# Designing a nanobody against TagF

The starting design is a 121-residue nanobody (VHH) modelled against TagF, a bacterial protein associated with the type VI secretion system. All structures and binding outcomes here are computer predictions, not measurements.

Target sequence: MKKFQLQFQPEYLNQSKYGSITAPVFFDWGDRQFPELGWSDFPVDIVEWWLNALSKMILENRDEGELSFMDGPHLIRLYRTSDTNFEFVCINRVPDMASIDLIEETEFVRNVDLGVLCSELLKTAQNIVFSCEKRNYQSKELDLLRESIKHFKNIVIN

Starting design: QVQLVETGGGSVQAGDSLTLSCAASERTDSIILLGWYRQVPGKEREPVAALDVENGRTNYADSVEGRFTISRDNAKNTMYLRMSSLKPEDTAVYYCAAIKWGRGNSYSKYWGQGTQVTVSS

Predicted complex (target, then binder):
């Protein structure tokens, strides 16, 4: 059985001279990854967004949500299928020449347990903060991530 | 913010040719698609021609294919619509449009103000 994981690769963690923090961060089902294996993005920003999106879904008992990437046209739409299970629709936004617009193209679909998603998000968010602190990285976005982790823990632990 | 300005509209006779221009206010590296729409009074705005900025591919509405050509001059930051063998049914207000990546997974569509093309028989 393939185990769902949220991957973060701290060995490639980097902060630019302008303060941007980058590293590989992606969803992994073993047989498939989204957006792709080793996808580099802004983990401090996007994991903070994902924690807030999921917090809102849990607190407001929402049936739908979105997990967006920053450095590409990739997103996941979440659809509740039961009290404890979500459908992950992995989507790329692509050009459509006939309509002169962007359209959503489903790459693939998976089911994910809410508890597993919460534990993977929390674990990954804490690892990002830890890795940044080891390198003495500073940013406003990292402060926001710390606050979002605190808020999320209060929701999922109680 | 991208501003788009169309020029080249006017009145012509059936069978004539006309070239529309669309100048962007400044160069931007995040444009995805460029295109032309047209609108006849009382009808919805319809796509006419499109250009994919990354790979240069084009697409045309069936009603204009073979008669219209979209192109661009990257150095001048200007897109063109060359219209030949014009028909009275090509009479419309023509709008240029651009789709540009924003921050994150967002995008924006920008429109020109439109230019009138009138084709008399």
């Amino acid at each position: 059985m393939k185990k769902f994981q949220l991957q973060f690769q701290p060995e490639y963690l980097n902060q630019s001279k302008y303060g941007s923090i980058t590293a590989p961060v992606f969803f992994d089902w073993g047989d498939r990854q989204f957006p792709e294996l080793g996808w580099s993005d802004f983990p401090v920003d996007i994991v903070e967004w994902w924690l807030n999106a999921l917090s809102k879904m849990i607190l407001e008992n929402r049936d739908e949500g979105e997990l967006s990437f920053m450095d590409g046209p990739h997103l996941i739409r979440l659809y509740r299928t039961s009290d404890t299970n979500f459908e992950f629709v992995c989507i790329n936004r692509v050009p459509d020449m006939a309509s002169i617009d962007l359209i959503e193209e489903t790459e693939f679909v998976r089911n994910v347990d809410l508890g597993v998603l919460c534990s993977e998000l929390l674990k990954t968010a804490q690892n990002i903060v830890f890795s940044c602190e080891k390198r003495n990285y500073q940013s406003k976005e990292l402060d926001l991530l710390r606050e979002s982790i605190k808020h999320f823990k209060n929701i999922v632990i109680n | 913010q991208v501003q788009l300005v169309e020029t080249g509209g006017g009145s012509v006779q059936a069978g004539d040719s006309l070239t529309l221009s669309c100048a962007a206010s400044e160069r931007t590296d995040s444009i995805i698609l460029l295109g032309w729409y047209r609108q006849v009074p009382g009808k919805e705005r319809e796509p006419v021609a499109a250009l994919d900025v990354e790979n240069g591919r084009t697409n045309y509405a069936d009603s204009v294919e073979g008669r219209f050509t979209i192109s661009r001059d990257n150095a001048k930051n200007t897109m063109y619509l060359r219209m030949s063998s014009l028909k009275p049914e090509d009479t419309a207000v023509y709008y240029c449009a651009a789709i540009k990546w924003g921050r994150g997974n967002s995008y924006s569509k920008y429109w020109g103000q439109g230019t009138q093309v009138t084709v008399s028989s």

Numbering is sequential along each chain, not by an antibody scheme. The binder's CDR1, CDR2 and framework surround the target's Pro95–Leu102 stretch, while CDR3 also reaches target Pro73, His74 and Arg93. Each variant is compared with the reference, the best design so far.

## I32T/R57Y/I99Y

Is I32T/R57Y/I99Y a gain or a loss for binding?

Result: Seemingly a large loss, as modelled. In the reference, binder Ile32 (CDR1) rests on target Leu102, Ile99 (CDR3) meets target Asp101, and Arg57 (CDR2) grazes target Met97. The variant has no reliable pose. Lost nonpolar contact at 32 or crowding at 99 could be responsible.

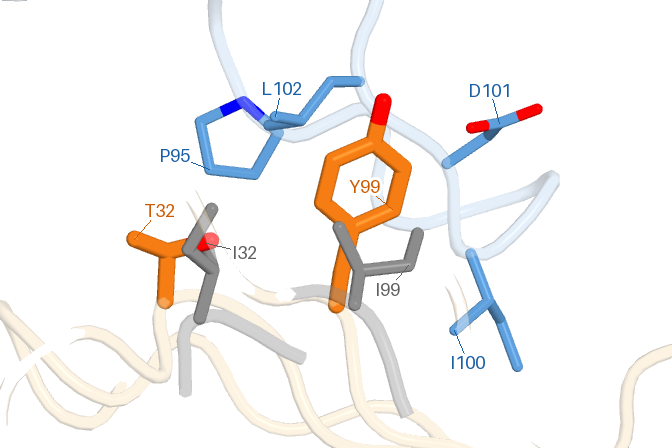
I99Y and I32T near target Asp101 and Leu102, with old side chains gray, new ones orange and target residues blue. In every panel, a dashed line is a polar contact in that particular model; the text counts only contacts that most of the models share.

## L51F/G104K/N105F

Would L51F/G104K/N105F outcompete the reference for the target?

Result: No, it is predicted to lose, and its placement is uncertain. Binder Leu51 (CDR2) and Gly104 (CDR3) only brush the target, but Asn105 hydrogen-bonds to target Arg93 and the His74 backbone. A phenylalanine side chain cannot form such bonds, and lysine may crowd the loop.

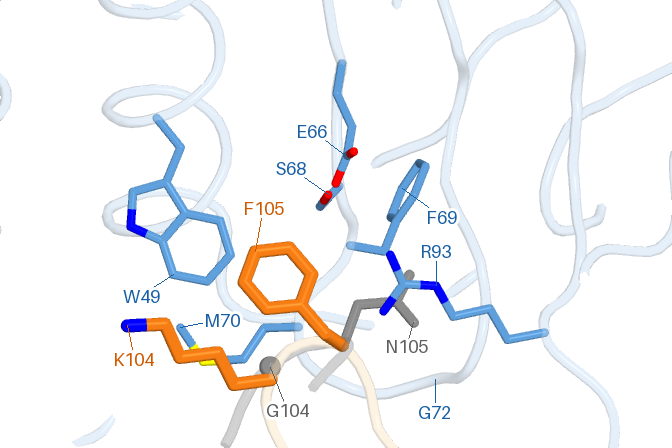
N105F and G104K near target Trp49, Phe69 and Arg93.

## R57Q/Y107W

A quick check on R57Q/Y107W: gain, loss or wash?

Result: A predicted wash. Binder Gln57 skims target Met97 as arginine did, and Trp107 (CDR3) keeps tyrosine's contacts with target Arg93 and Leu102. Either flat ring apparently suits these side chains. The reference stays.

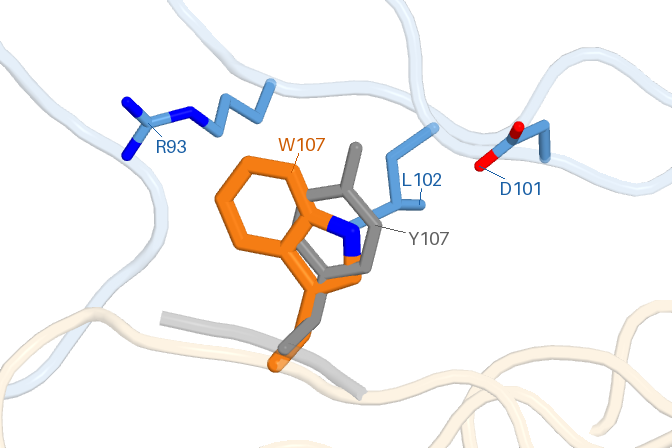
Y107W beside target Arg93, Asp101 and Leu102.

## L33K/W101I

Does L33K/W101I help or hurt binding?

Result: A large loss is predicted, with no dependable pose. Binder Leu33 (CDR1) lies against target Pro95, Ile100 and Asp101, and Trp101 (CDR3) covers target Pro73 and Leu102. Lysine brings charge to a mostly nonpolar patch and isoleucine offers less surface, so both may contribute.

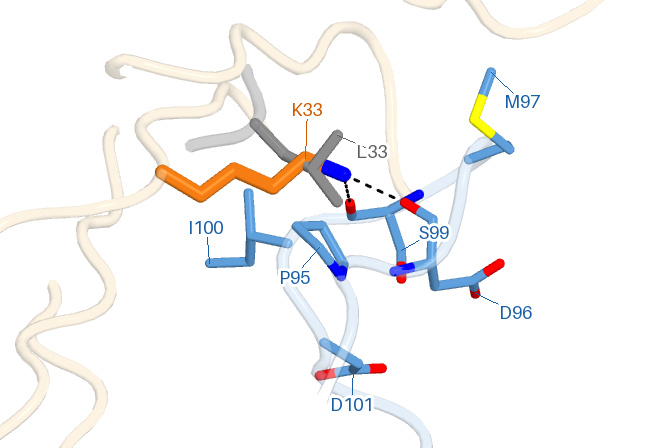
L33K near target Pro95, Ile100 and Asp101.

## L33R/G35R/Y107S

Would L33R/G35R/Y107S beat the reference?

Result: No, it is expected to lose heavily, and no convincing pose emerges. Binder Leu33 and Gly35 both lie near target Ile100, probably a poor neighbour for two long, charged side chains. Ser107 also gives up the ring that met target Arg93 and Leu102.

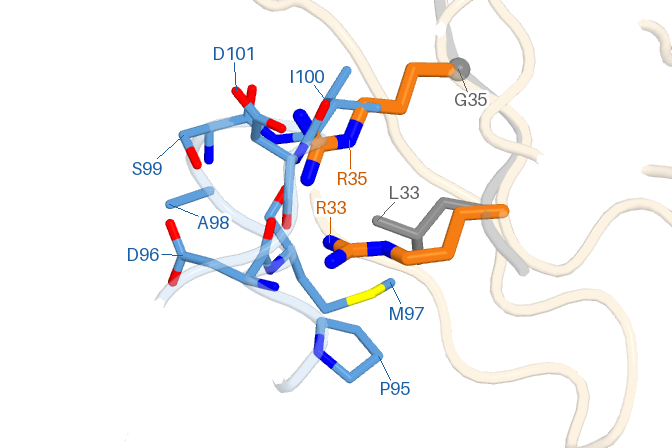
L33R and G35R near target Met97 and Ile100, with the variant laid onto the earlier design's pose.

## L33S/I99L

Is L33S/I99L a gain, a loss or a wash?

Result: A predicted loss, without a settled pose. Serine is probably too small and polar to replace binder Leu33 against target Pro95 and Ile100. Leu99 also moves the side chain's branch point beside target Asp101.

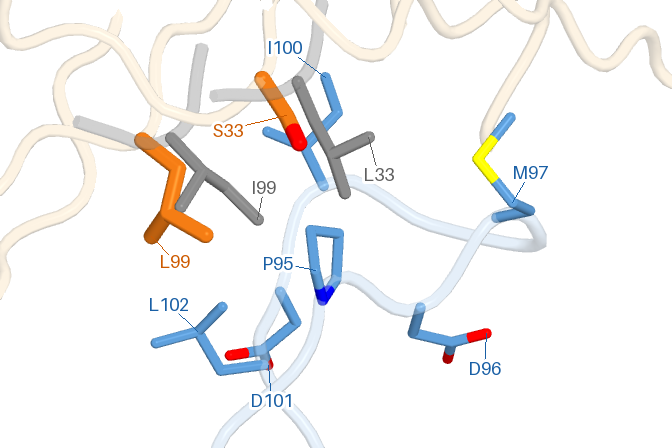
I99L and L33S near target Pro95, Ile100 and Asp101.

## T58Y/I99M

Which way does T58Y/I99M move binding?

Result: Toward a predicted loss. Binder position 58 (CDR2) loses its faint touch on target Met97, while Met99 reaches target Ile100 and Leu102 as well as Asp101. But the pose shifts. Binder Leu33 leaves target Ile100 and Asp101, and framework Tyr37 trades its backbone hydrogen-bond partner from target Ser99 to Met97. The new contacts apparently fail to compensate.

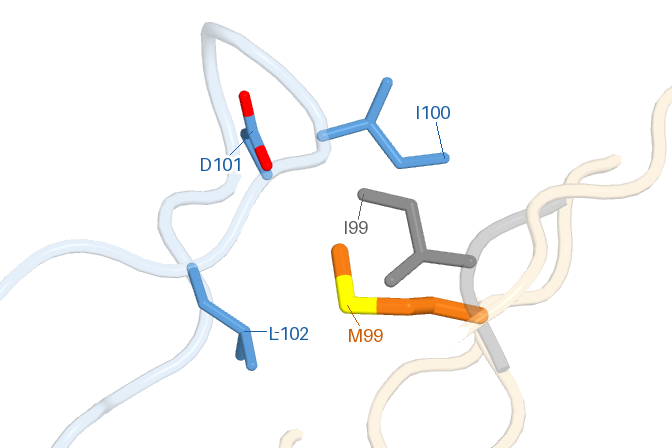
I99M beside target Ile100, Asp101 and Leu102.

## N59L/Y107F

Would N59L/Y107F outcompete the reference?

Result: Plausibly not; they are modelled as evenly matched. Binder Leu59 (CDR2) adds target Ala98 to its Met97 contact. Phe107 keeps target Leu102 and exchanges Arg93 for Pro73, Val94 and Pro95. CDR3 gains hydrogen bonds while binder Ile32 and Leu33 lose packing, which may cancel out. Neither change is kept.

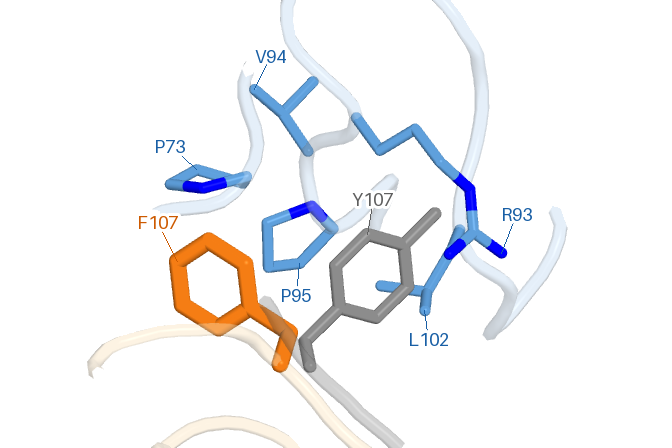
Y107F near target Pro73, Pro95 and Leu102, with the old binder laid onto the new pose.

## T58V/I99F/Y107W

Gain, loss or wash for T58V/I99F/Y107W?

Result: A large predicted loss, with no reliable placement. Binder Trp107 was tolerated earlier and Thr58 hardly meets the target. Suspicion therefore falls on Phe99, which may be too bulky beside target Asp101.

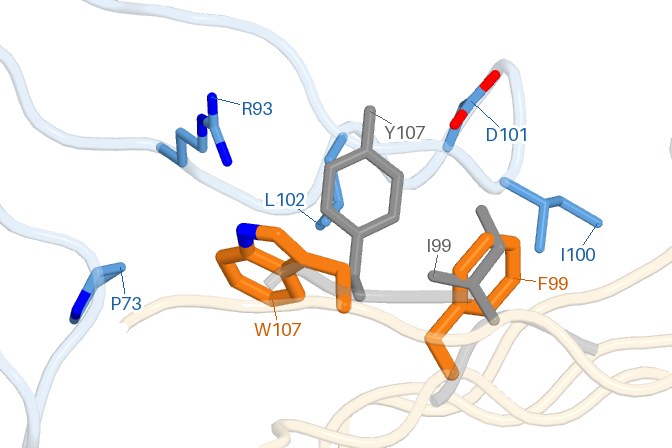
I99F and Y107W near target Arg93, Asp101 and Leu102.

## T58I/N105F

Is T58I/N105F better or worse for binding?

Result: Seemingly much worse, and the model cannot place it with confidence. Binder Thr58 is peripheral, so the likelier cause is phenylalanine displacing Asn105 from its hydrogen bonds with target His74 and Arg93.

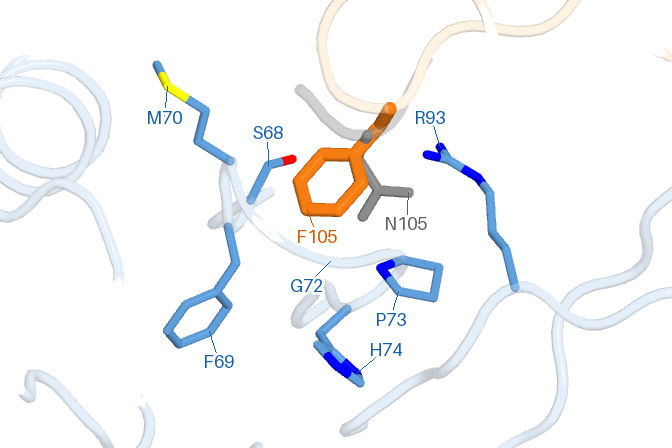
N105F near target Pro73, His74 and Arg93.

## L33S/D52Q/G104S

Would L33S/D52Q/G104S win against the reference?

Result: No, it is predicted to fall far behind, with no clear pose. Binder Leu33 again gives way to a small polar residue. Gln52 (CDR2) lengthens a side chain touching target Met97, and Ser104 adds a hydroxyl near target Trp49. Their effects cannot be separated.

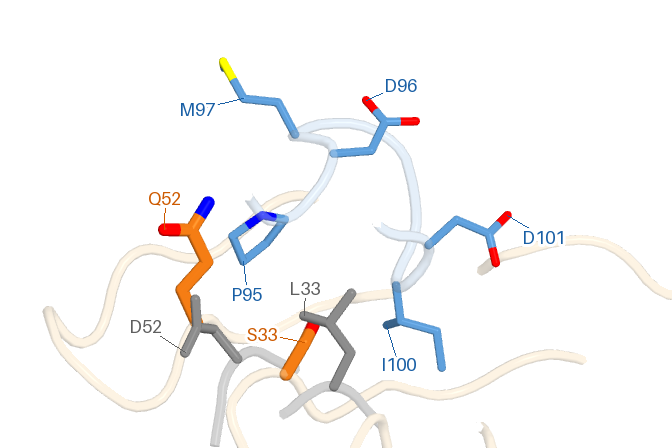
L33S and D52Q near target Pro95, Met97 and Ile100.

## T28I/G104A/N105S

A quick check on T28I/G104A/N105S: gain, loss or wash?

Result: A predicted gain, and all three changes enter the reference. Binder Ala104 sits against target Trp49, which glycine only brushed, and its backbone hydrogen-bonds to target Ser68. Ser105 gives up asparagine's side-chain bond to target Arg93, but keeps the other links to Arg93 and His74, touches Ser68 and bonds with the Phe69 backbone.

Binder Tyr107 also gains hydrogen bonds to target Asp101 and the Leu102 backbone. The compact pair plausibly seats CDR3 more snugly. Position 28 (CDR1) makes no steady contact before or after, though no change is tested alone.

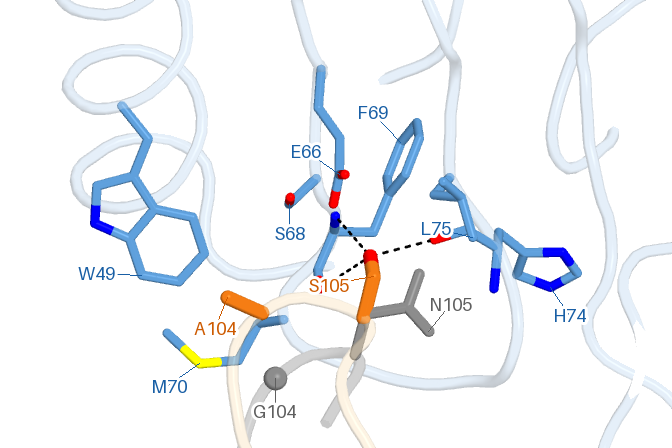
N105S and G104A near target Trp49, Ser68, Phe69 and His74.

## L33I/R57M/R103K

Is L33I/R57M/R103K a gain or a loss for binding?

Result: Seemingly a loss, as modelled. Binder Ile33 keeps target Pro95, Met97 and Ile100 but misses Asp101, hinting that leucine's shape matters. Met57 still only skims target Met97. Lys103 (CDR3) drops arginine's light contact with target Trp49 and Met70, and binder Ser105 stops packing against target Ser68.

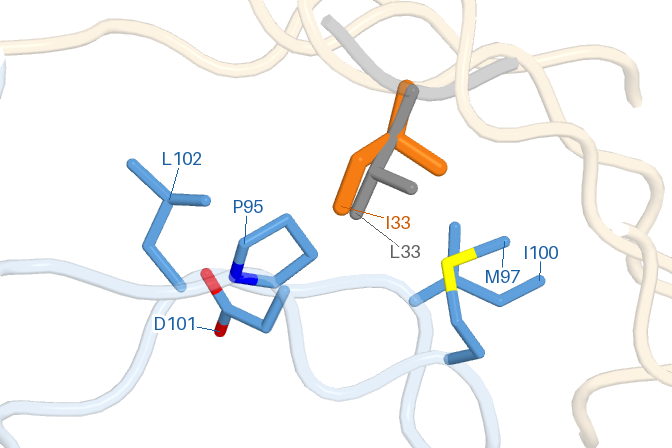
L33I beside target Pro95, Met97, Ile100 and Asp101.

## I31L/S108H

Would I31L/S108H outcompete the reference?

Result: Yes, it is predicted to, and it becomes the reference. Neither binder position 31 (CDR1) nor 108 (CDR3) steadily touches the target before or after, so contacts do not explain the gain. An effect on loop shape is possible.

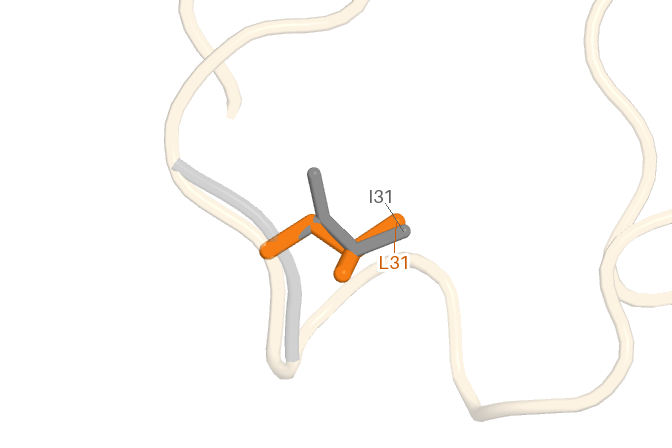
I31L, with no target residue close enough to be drawn.

## G102L/A104T/Y107R

Gain, loss or wash for G102L/A104T/Y107R?

Result: A large predicted loss. None of the three new CDR3 residues holds a target contact. Binder Gly102 had skirted target Met70 and Asp71, Ala104 had met target Trp49 and bonded along Ser68–Met70, and Tyr107 had bridged target Arg93, Asp101 and Leu102. Binder Ser105 also loses bonds to target His74 and Arg93. Added bulk, or arginine's charge near target Arg93, may dislodge the loop.

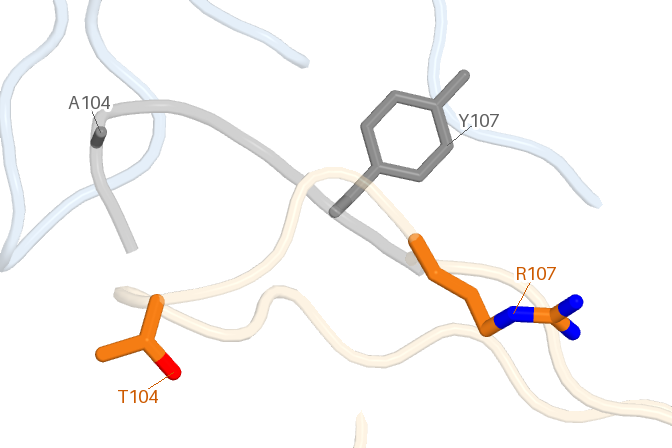
A104T and Y107R, with the old binder laid onto the new pose and no target residue close enough to be drawn.

## G35W/D52E/S105P

Does G35W/D52E/S105P help or hurt binding?

Result: A large loss is expected, and no trustworthy pose appears. Proline lacks the hydroxyl and backbone NH that binder Ser105 offers near target Phe69 and His74. Trp35 may crowd target Ile100, and Glu52 adds length beside target Met97.

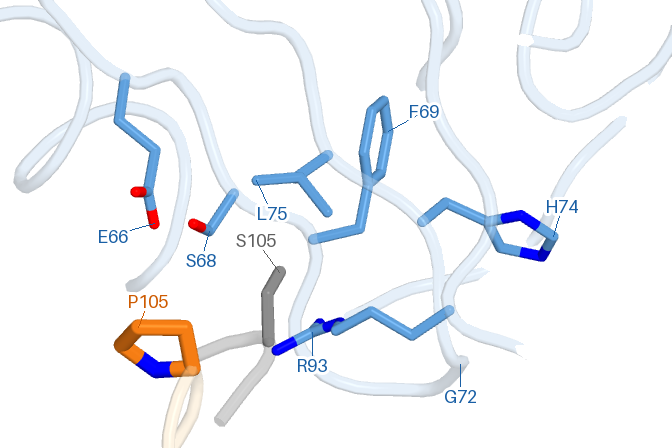
S105P near target Ser68, Phe69, His74 and Arg93.

## D52V/S105H

Would D52V/S105H beat the reference?

Result: No, it is predicted to lose badly. Binder Val52 adds target Pro95 to its Met97 contact. His105 hydrogen-bonds to target Glu66, Ser68 and Arg93 and packs against Pro73 and Leu75, but loses serine's bonds to the Phe69 and His74 backbones. Those may matter more than the new contacts, though Val52 could share responsibility.

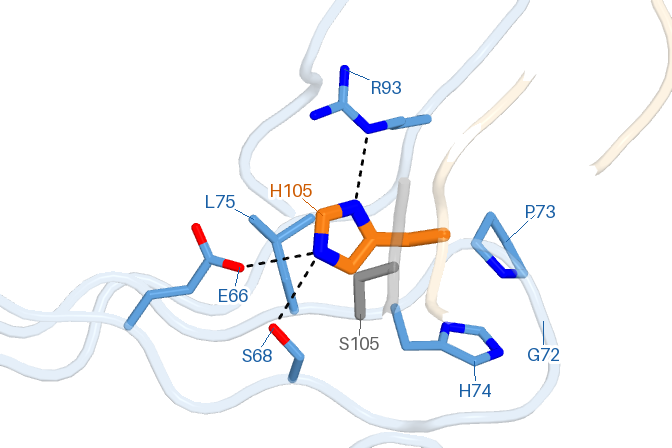
S105H near target Glu66, Ser68, Leu75 and Arg93.

## S105G/Y107L

Is S105G/Y107L a gain, a loss or a wash?

Result: A large predicted loss, with the pose unresolved. Binder Gly105 has no hydroxyl to offer the target backbone and may loosen CDR3. Leu107 lacks both the ring that lay against target Arg93 and the hydroxyl available to target Asp101.

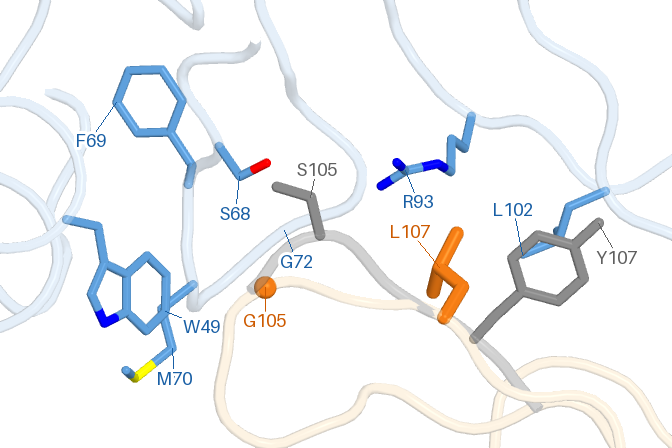
S105G and Y107L near target Phe69, Arg93 and Leu102.

## The final design

The best design carries T28I/I31L/G104A/N105S/S108H. Its predicted binding is far better than the start's, although confidence in the modelled interface is only moderate.

Final design: QVQLVETGGGSVQAGDSLTLSCAASERIDSLILLGWYRQVPGKEREPVAALDVENGRTNYADSVEGRFTISRDNAKNTMYLRMSSLKPEDTAVYYCAAIKWGRASSYHKYWGQGTQVTVSS

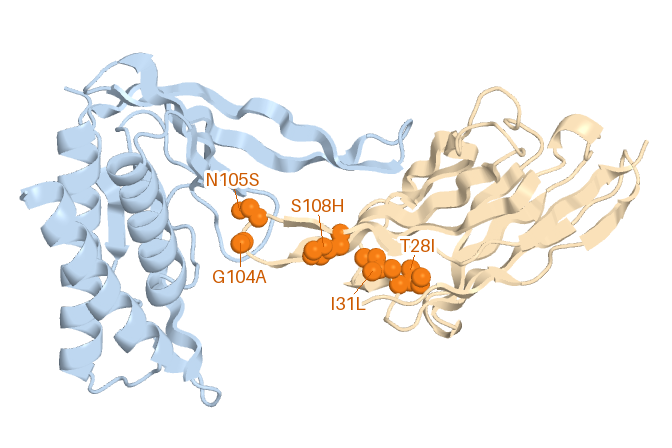
The final complex, with the target pale blue, the binder pale orange and side chains that differ from the start as orange spheres.

## What TagF wants from a binder

Every variant combines changes, so preferences at single positions are inferences. Around target Pro95–Leu102, the predictions favor nonpolar packing from binder Ile32, Leu33, Ile99 and Trp101. Framework Tyr37 and Pro47 support it, as does Lys109's hydrogen bond to the target Ile100 backbone.

Along target Ser68–His74, they favor compact residues that bond with the backbone: alanine at binder 104, beside target Trp49, and serine at 105. Binder 107 suits an aromatic ring against target Leu102, with tyrosine adding hydrogen bonds. Binder 57 and 59 appear more forgiving.

The predictions disfavor charged or small polar residues at binder 33, bulk at 35, side chains larger than alanine at 104, and rings or glycine at 105. Every variant replacing binder Leu33, Asp52 or Ile99 fares worse, even those that make new contacts.